Student: The target is non-histone chromosomal protein 6 from Schizosaccharomyces: MPRAAKSSRKKDPNTPKRNMSAFMFFSIENREKMKTDNPDATFGQLGSLLGKRWKELTSTEREPYEEKARQDKERYERERKEYDTKLANGEKTGKASAPAAAAAAKEE

The starting minibinder is: SESFIRYLEANEEFSEVMEQLEKLMEDAPPEMMGQILAVEIEFLKAEEAGDLELMEKIVRKARSLLAELEAKKAAQ

Predicted structure:
Amino acid sequence: MPRAAKSSRKKDPNTPKRNMSAFMFFSIENREKMKTDNPDATFGQLGSLLGKRWKELTSTEREPYEEKARQDKERYERERKEYDTKLANGEKTGKASAPAAAAAAKEE
Amino acid sequence: SESFIRYLEANEEFSEVMEQLEKLMEDAPPEMMGQILAVEIEFLKAEEAGDLELMEKIVRKARSLLAELEAKKAAQ
Repeated sequence: MPRAAKSSRKKDPNTPKRNMSAFMFFSIENREKMKTDNPDATFGQLGSLLGKRWKELTSTEREPYEEKARQDKERYERERKEYDTKLANGEKTGKASAPAAAAAAKEE
Repeated sequence: SESFIRYLEANEEFSEVMEQLEKLMEDAPPEMMGQILAVEIEFLKAEEAGDLELMEKIVRKARSLLAELEAKKAAQ
């Protein structure tokens, strides 16, 4: 294990992954089609086109993405609560460290 | 540790900003929708890389977007 990860070691494997928004789920599923329909669009232009399409969707058309986002938020909140409880109890987050090395890891 | 606390705080702050942005997205022009998407993608990438400094910068970008939308709505 490297002793001196810069600002921190690599991502803590137990850190819960952040939830995605409904618009993000929509964008992921529709980005490739948008690129095919707009081959010269920049990254920013594709985002604008996806935003325009999202606003044009009906509530029914948005529902599957909103459901995915709701489930993902519940997953994140549950995982974050469990993670915070482990921290409050002084449990490690799955990373091994030497005693004084914890301070060095913070500085390194 | 302090870096770890900052990581959790950036993550929590970004979640709060994004939740508020989602409530205001109906008022956002398409270019701002694109900017909102970009900061969400950038944050997820920075989080995966464990790049705390970048995560904090992206939170500030998201807050700037939120402030812009809030000002626009208040002017209506």

How does it sit?

Tutor: The structures and binding effects here are all computed, not measured. The binder's first helix runs past target Arg18, Lys73, Arg80 and Tyr83. Its second lays Met33, Leu37 and Ile41 across a hydrophobic target patch including Phe23 and Met24. This design is our first template.

Student: What about histidine in place of binder Ala28 and leucine in place of Pro30? The alanine's backbone hydrogen-bonds to target Lys55, and the proline rests against target Ser48 and Lys52.

Tutor: Predicted affinity is much lower. Leu30 still reaches both partners, but His28 only grazes Lys55, and binder Glu40 loses its bond to the target's Ser21 backbone. Bulk around this loop may unseat the second helix.

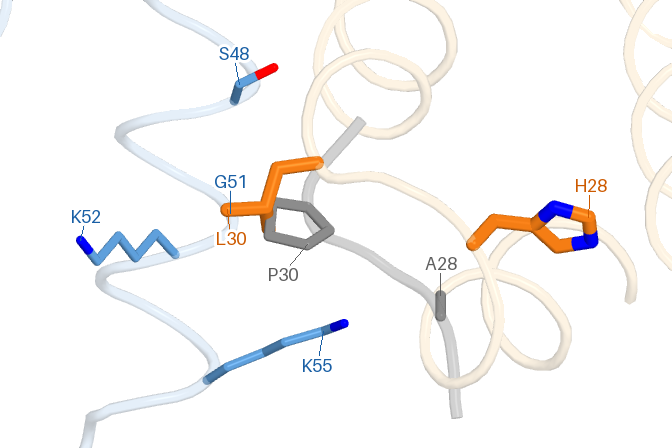
Leu30 and His28 near target Ser48, Lys52 and Lys55, with old side chains gray, new ones orange and target residues blue. The close-ups each come from a single predicted structure, whose polar contacts are dashed; the discussion ignores those that don't recur across predictions.

Student: And phenylalanine in place of Glu22, which lies against target Ser21, with aspartate in place of Glu47, which brushes target Lys11 and Arg18?

Tutor: The pair is predicted to stabilize the complex and becomes the template. Phe22 adds contact with target Phe23, while Asp47 forms a salt bridge with Lys11 and hydrogen-bonds to the Arg18 backbone. Aromatic packing, a better-placed charge or both could be responsible.

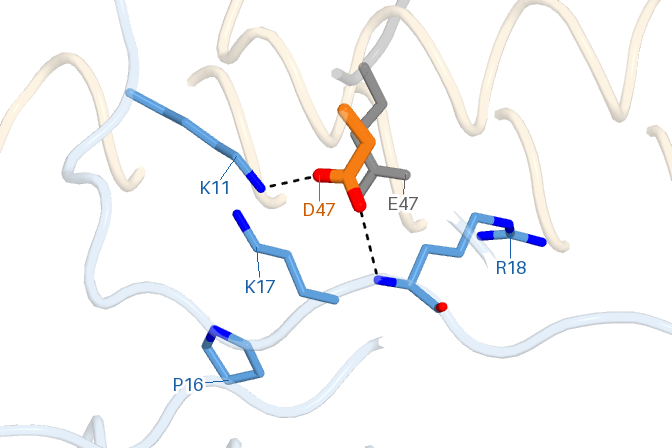
Aspartate in place of Glu47, beside target Lys11 and Arg18.

Student: Suppose glutamine takes the place of that Asp47, and aspartate that of Ala28, beside target Lys55?

Tutor: That is predicted to be strongly deleterious. Asp28 keeps the backbone bond, but uncharged Gln47 loses both links to Lys11, a plausible cause.

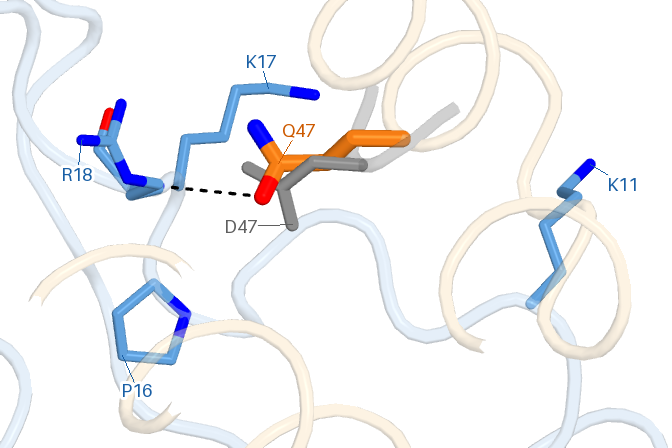
Glutamine in place of Asp47, near target Lys11, Lys17 and Arg18.

Student: Take isoleucine in place of Gly34, alanine in place of Glu40, serine in place of Gly50 and histidine in place of Glu53. Glu40 bonds to target Ser21, and Gly50 to the target's Lys11 backbone. Gly34 skims target Gly47 and Ser48, and Glu53 skims target Arg9.

Tutor: Predicted affinity falls sharply, and no reliable pose emerges. Alanine cannot make Glu40's side-chain bonds, but any of the four changes could contribute.

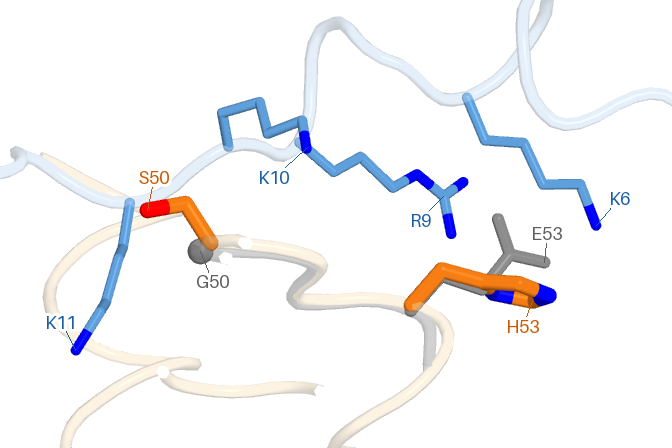
Ser50 and His53, overlaid on the template's pose near target Arg9 and Lys11.

Student: How about glutamine in place of Glu40, and valine in place of Leu44, which nestles against target Arg18, Met20 and Met24?

Tutor: This candidate is predicted to destabilize the complex greatly, and the binder shifts. Gln40 touches Met24 but drops the Ser21 bonds, while Val44 has no lasting contact. The site probably needs the carboxylate, leucine's reach or both.

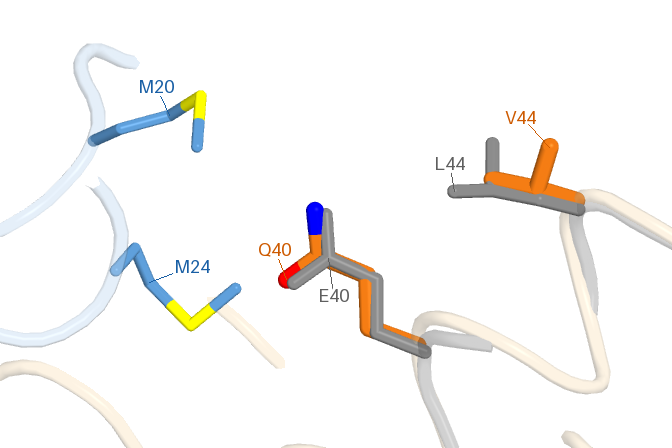
Gln40 and Val44 near target Met20 and Met24, with the old binder superimposed on the new pose.

Student: What of alanine in place of Ser3, which grazes target residues 10 to 12, and asparagine in place of Ser15, hydrogen-bonded to target Arg18?

Tutor: Predicted affinity is far lower. Ala3 sits free and Asn15 keeps the bond, yet the pose moves and binder Tyr7 and Asn11 lose hydrogen bonds. The local contacts don't explain so large an effect.

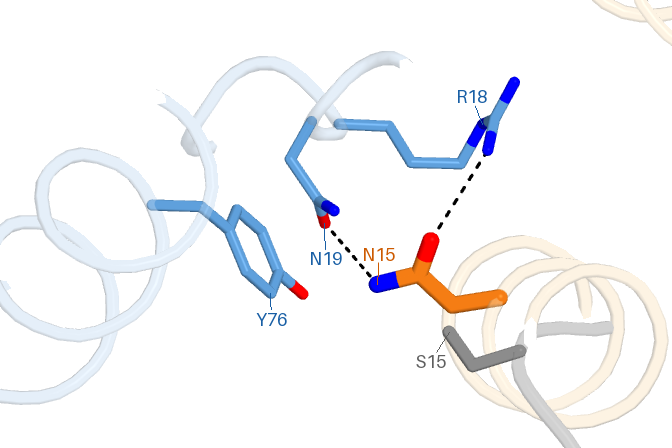
Asparagine in place of Ser15, near target Arg18 and Tyr76.

Student: And phenylalanine in place of Glu40, with tyrosine in place of Ile41? Both old residues touch target Met24.

Tutor: They are predicted to be highly deleterious, leaving no trustworthy pose. The rings may crowd Met24, and phenylalanine cannot replace the bonds to Ser21.

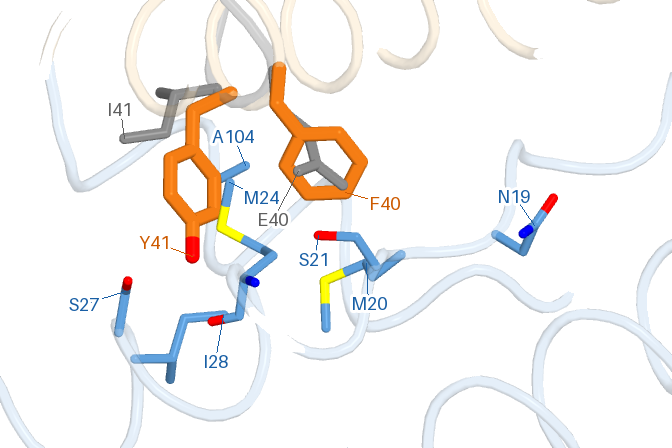
Phe40 and Tyr41, overlaid on the template's pose near target Ser21 and Met24.

Student: Consider tyrosine in place of Asn11, which bonds to target Arg18 and Tyr76, and glutamine in place of Gly34, near target Gly47.

Tutor: A large drop in affinity is predicted, with the binder's placement uncertain. Either larger side chain may lack room.

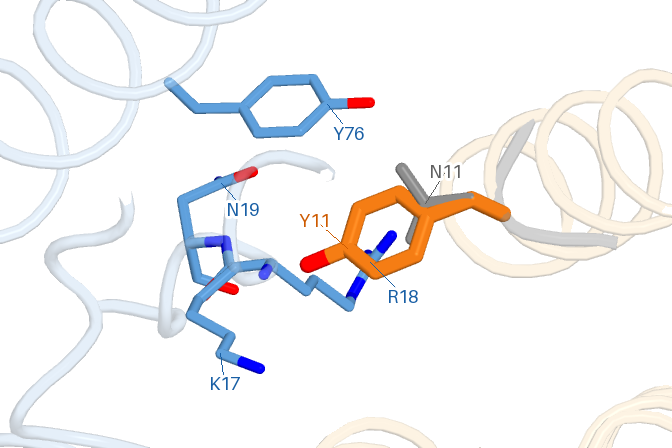
Tyrosine in place of Asn11, overlaid on the template's pose near target Arg18 and Tyr76.

Student: What about alanine in place of both Arg6, which brushes target Arg9, and Phe43, which leans on target Arg18?

Tutor: Predicted affinity is higher, so this becomes the template. Neither alanine makes much contact, but binder Asp47 now lies against Arg18, and Met33 against target Trp54. Removing a positive charge near a basic stretch may help, as may freeing space around Arg18.

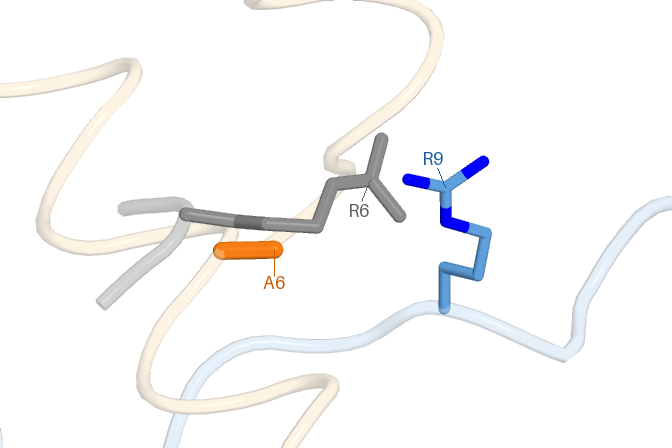
Alanine in place of Arg6, near target Arg9.

Student: And lysine in place of Pro30, against target Ser48 and Lys52, with leucine in place of Gly34, skimming target Gly47?

Tutor: These are predicted to destabilize the complex. Leu34 does contact Gly47, but Lys30 hardly reaches Ser48, and binder Leu37 leaves target Ser27. The nearby target lysines may repel Lys30.

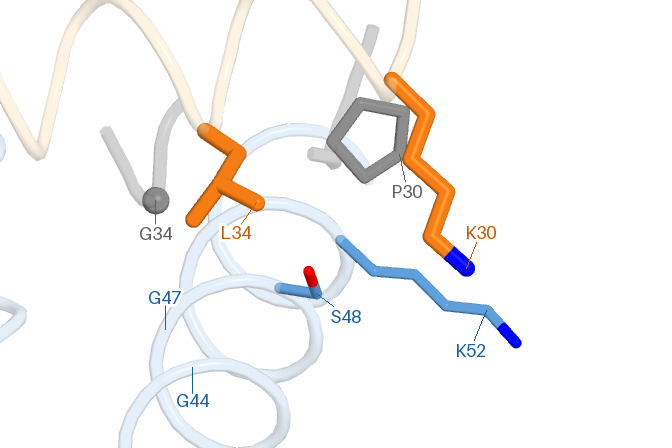
Leu34 and Lys30 near target Gly47, Ser48 and Lys52.

Student: Take glutamine in place of Phe4, tryptophan in place of Asn11, leucine in place of Met25 and histidine in place of Leu37. On the target, these currently meet Lys11 and Asp12, Arg18, the edge of Phe23, and Phe23, Met24 and Ser27, respectively.

Tutor: The set is predicted to be severely deleterious. Gln4 gains hydrogen bonds and Leu25 touches little. Trp11 loses its bonds to Arg18, and His37 trades Met24 and Ser27 for target Gly47 and Leu50. Those losses, with a polar ring in a hydrophobic patch, may outweigh the gain.

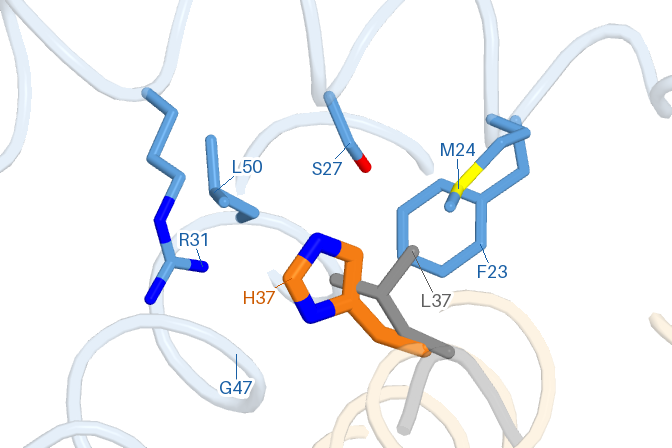
Histidine in place of Leu37, among target Phe23, Met24, Gly47 and Leu50.

Student: What about arginine in place of Glu9, asparagine in place of Ser15, aspartate in place of Pro30 and serine in place of Glu48? Glu9 sits free and Glu48 grazes target Lys17; Ser15 bonds to target Arg18, and Pro30 meets target Ser48 and Lys52.

Tutor: Together they are predicted to be beneficial and give the new template. Asp30 keeps proline's contacts, adding a backbone bond to target Ser48 and a salt bridge with Lys55. Asn15 still bonds to Arg18, and the other two make no lasting contact. Charge pairing at position 30 is the likeliest reason, though it is never tested alone.

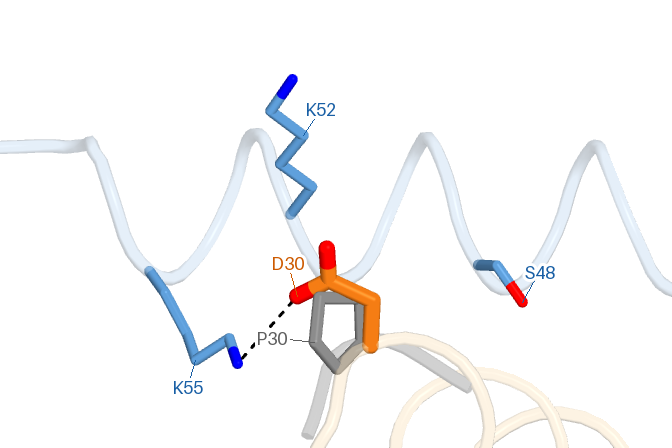
Aspartate in place of Pro30, beside target Ser48, Lys52 and Lys55.

Student: And histidine in place of Phe14, which rests on target Arg18, with leucine in place of Glu53, which has no regular partner?

Tutor: Predicted affinity is lower. His14 adds a hydrogen bond to Arg18 and Leu53 stays clear, but binder Leu52 loses its backbone pairing with target Arg9. That loss may matter more than the new bond.

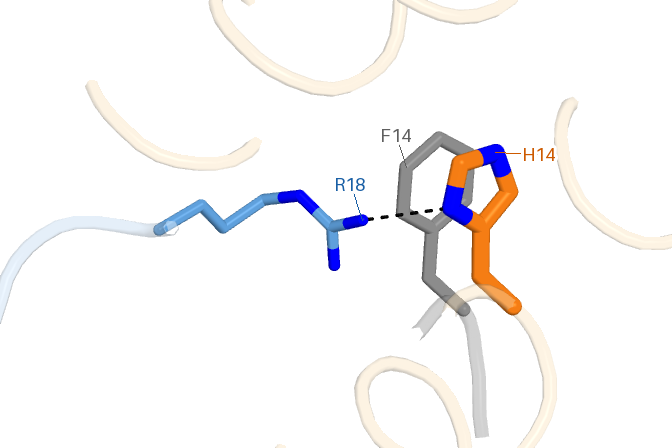
Histidine in place of Phe14, against target Arg18.

Student: Suppose we have arginine in place of Tyr7, which touches target Lys11, and glycine in place of Asp30, paired with target Lys55?

Tutor: They are predicted to destabilize the complex substantially. Arg7 finds no partner, and Gly30 retains only the backbone bond to target Ser48. Losing an acid while adding a base probably suits this positively charged target poorly.

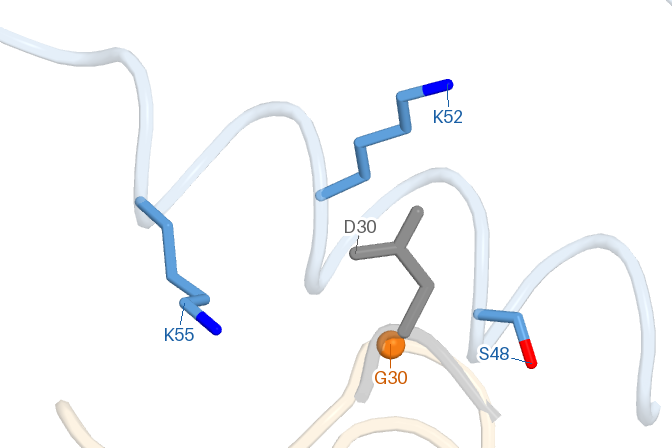
Glycine in place of Asp30, near target Ser48, Lys52 and Lys55.

Student: How about tyrosine in place of Gly34, by target Gly47, and tryptophan in place of Glu40, bonded to target Ser21?

Tutor: Predicted affinity is much lower, and no dependable pose results. Crowding and lost Ser21 bonds are plausible causes.

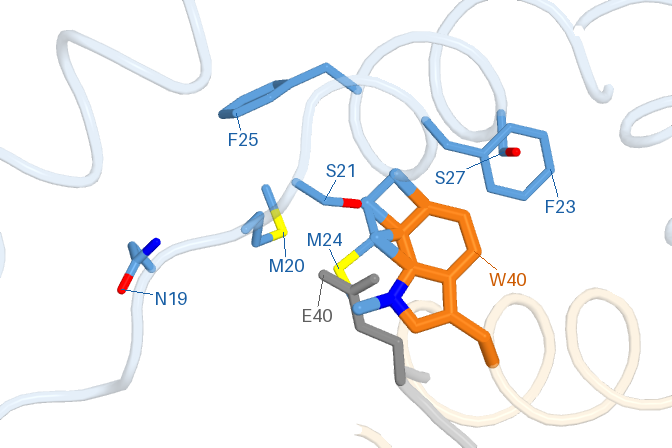
Tryptophan in place of Glu40, overlaid on the template's pose near target Ser21 and Met24.

Student: Consider serine in place of Asn15, isoleucine in place of Glu19, tyrosine in place of Glu26 and isoleucine in place of Leu37. Asn15 bonds to target Arg18, the glutamates pair with target Lys73 and Arg62, and Leu37 covers target Phe23, Met24 and Ser27.

Tutor: This is predicted to be deleterious. Ser15 keeps its bond and Tyr26 hydrogen-bonds to Arg62, but Ile19 sits free and both salt bridges disappear. Ile37 also slips off Met24 toward target Leu50. Either loss could account for the result.

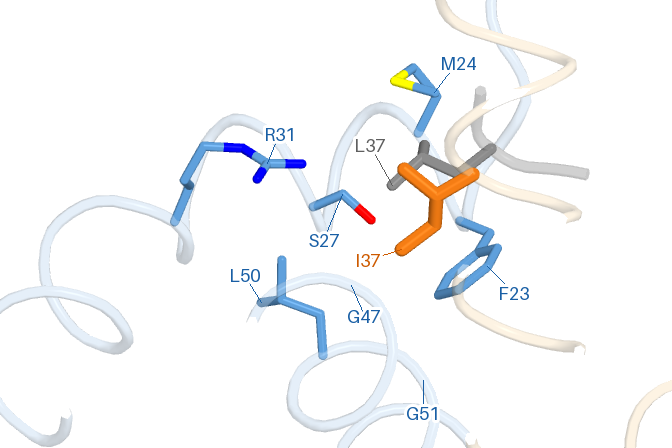
Isoleucine in place of Leu37, near target Phe23, Met24 and Leu50.

Student: Which design comes out best overall?

Tutor: The template carrying Ala6, Arg9, Asn15, Phe22, Asp30, Ala43, Asp47 and Ser48. Its modelled interface is confident, and its predicted affinity is far higher than at the start: SESFIAYLRANEEFNEVMEQLFKLMEDAPDEMMGQILAVEIEALKADSAGDLELMEKIVRKARSLLAELEAKKAAQ

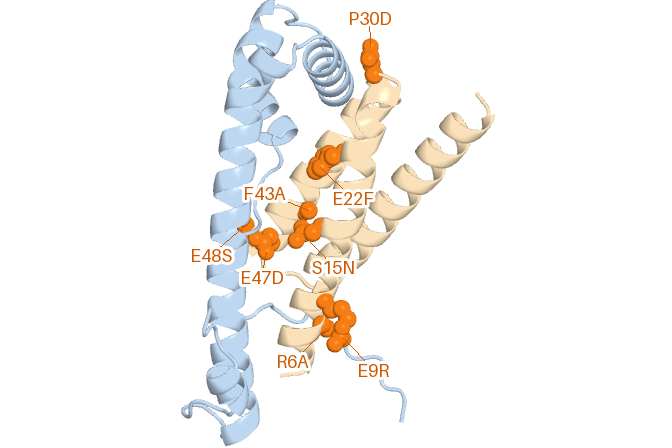
The final complex, with the target pale blue, the binder pale orange and side chains that differ from the start as orange spheres.

Student: So what does this target want from a binder?

Tutor: The predictions favor a hydrophobic center, with binder Phe22, Met33, Leu37, Ile41 and Leu44 covering the target around Phe23 and Met24. Beside it, they favor Glu40 bonding to target Ser21, and Asn11 bonding to target Arg18. Around the rim they favor acids: binder Glu19, Glu26, Asp30 and Asp47 meet target Lys73, Arg62, Lys55 and Lys11, respectively.

They disfavor replacing Glu40 or Leu37, enlarging Ala28 or Gly34, aromatic rings at binder position 11, and positive charges at 7 or 30. Since the changes always come in groups, each of these single-position lessons is an inference.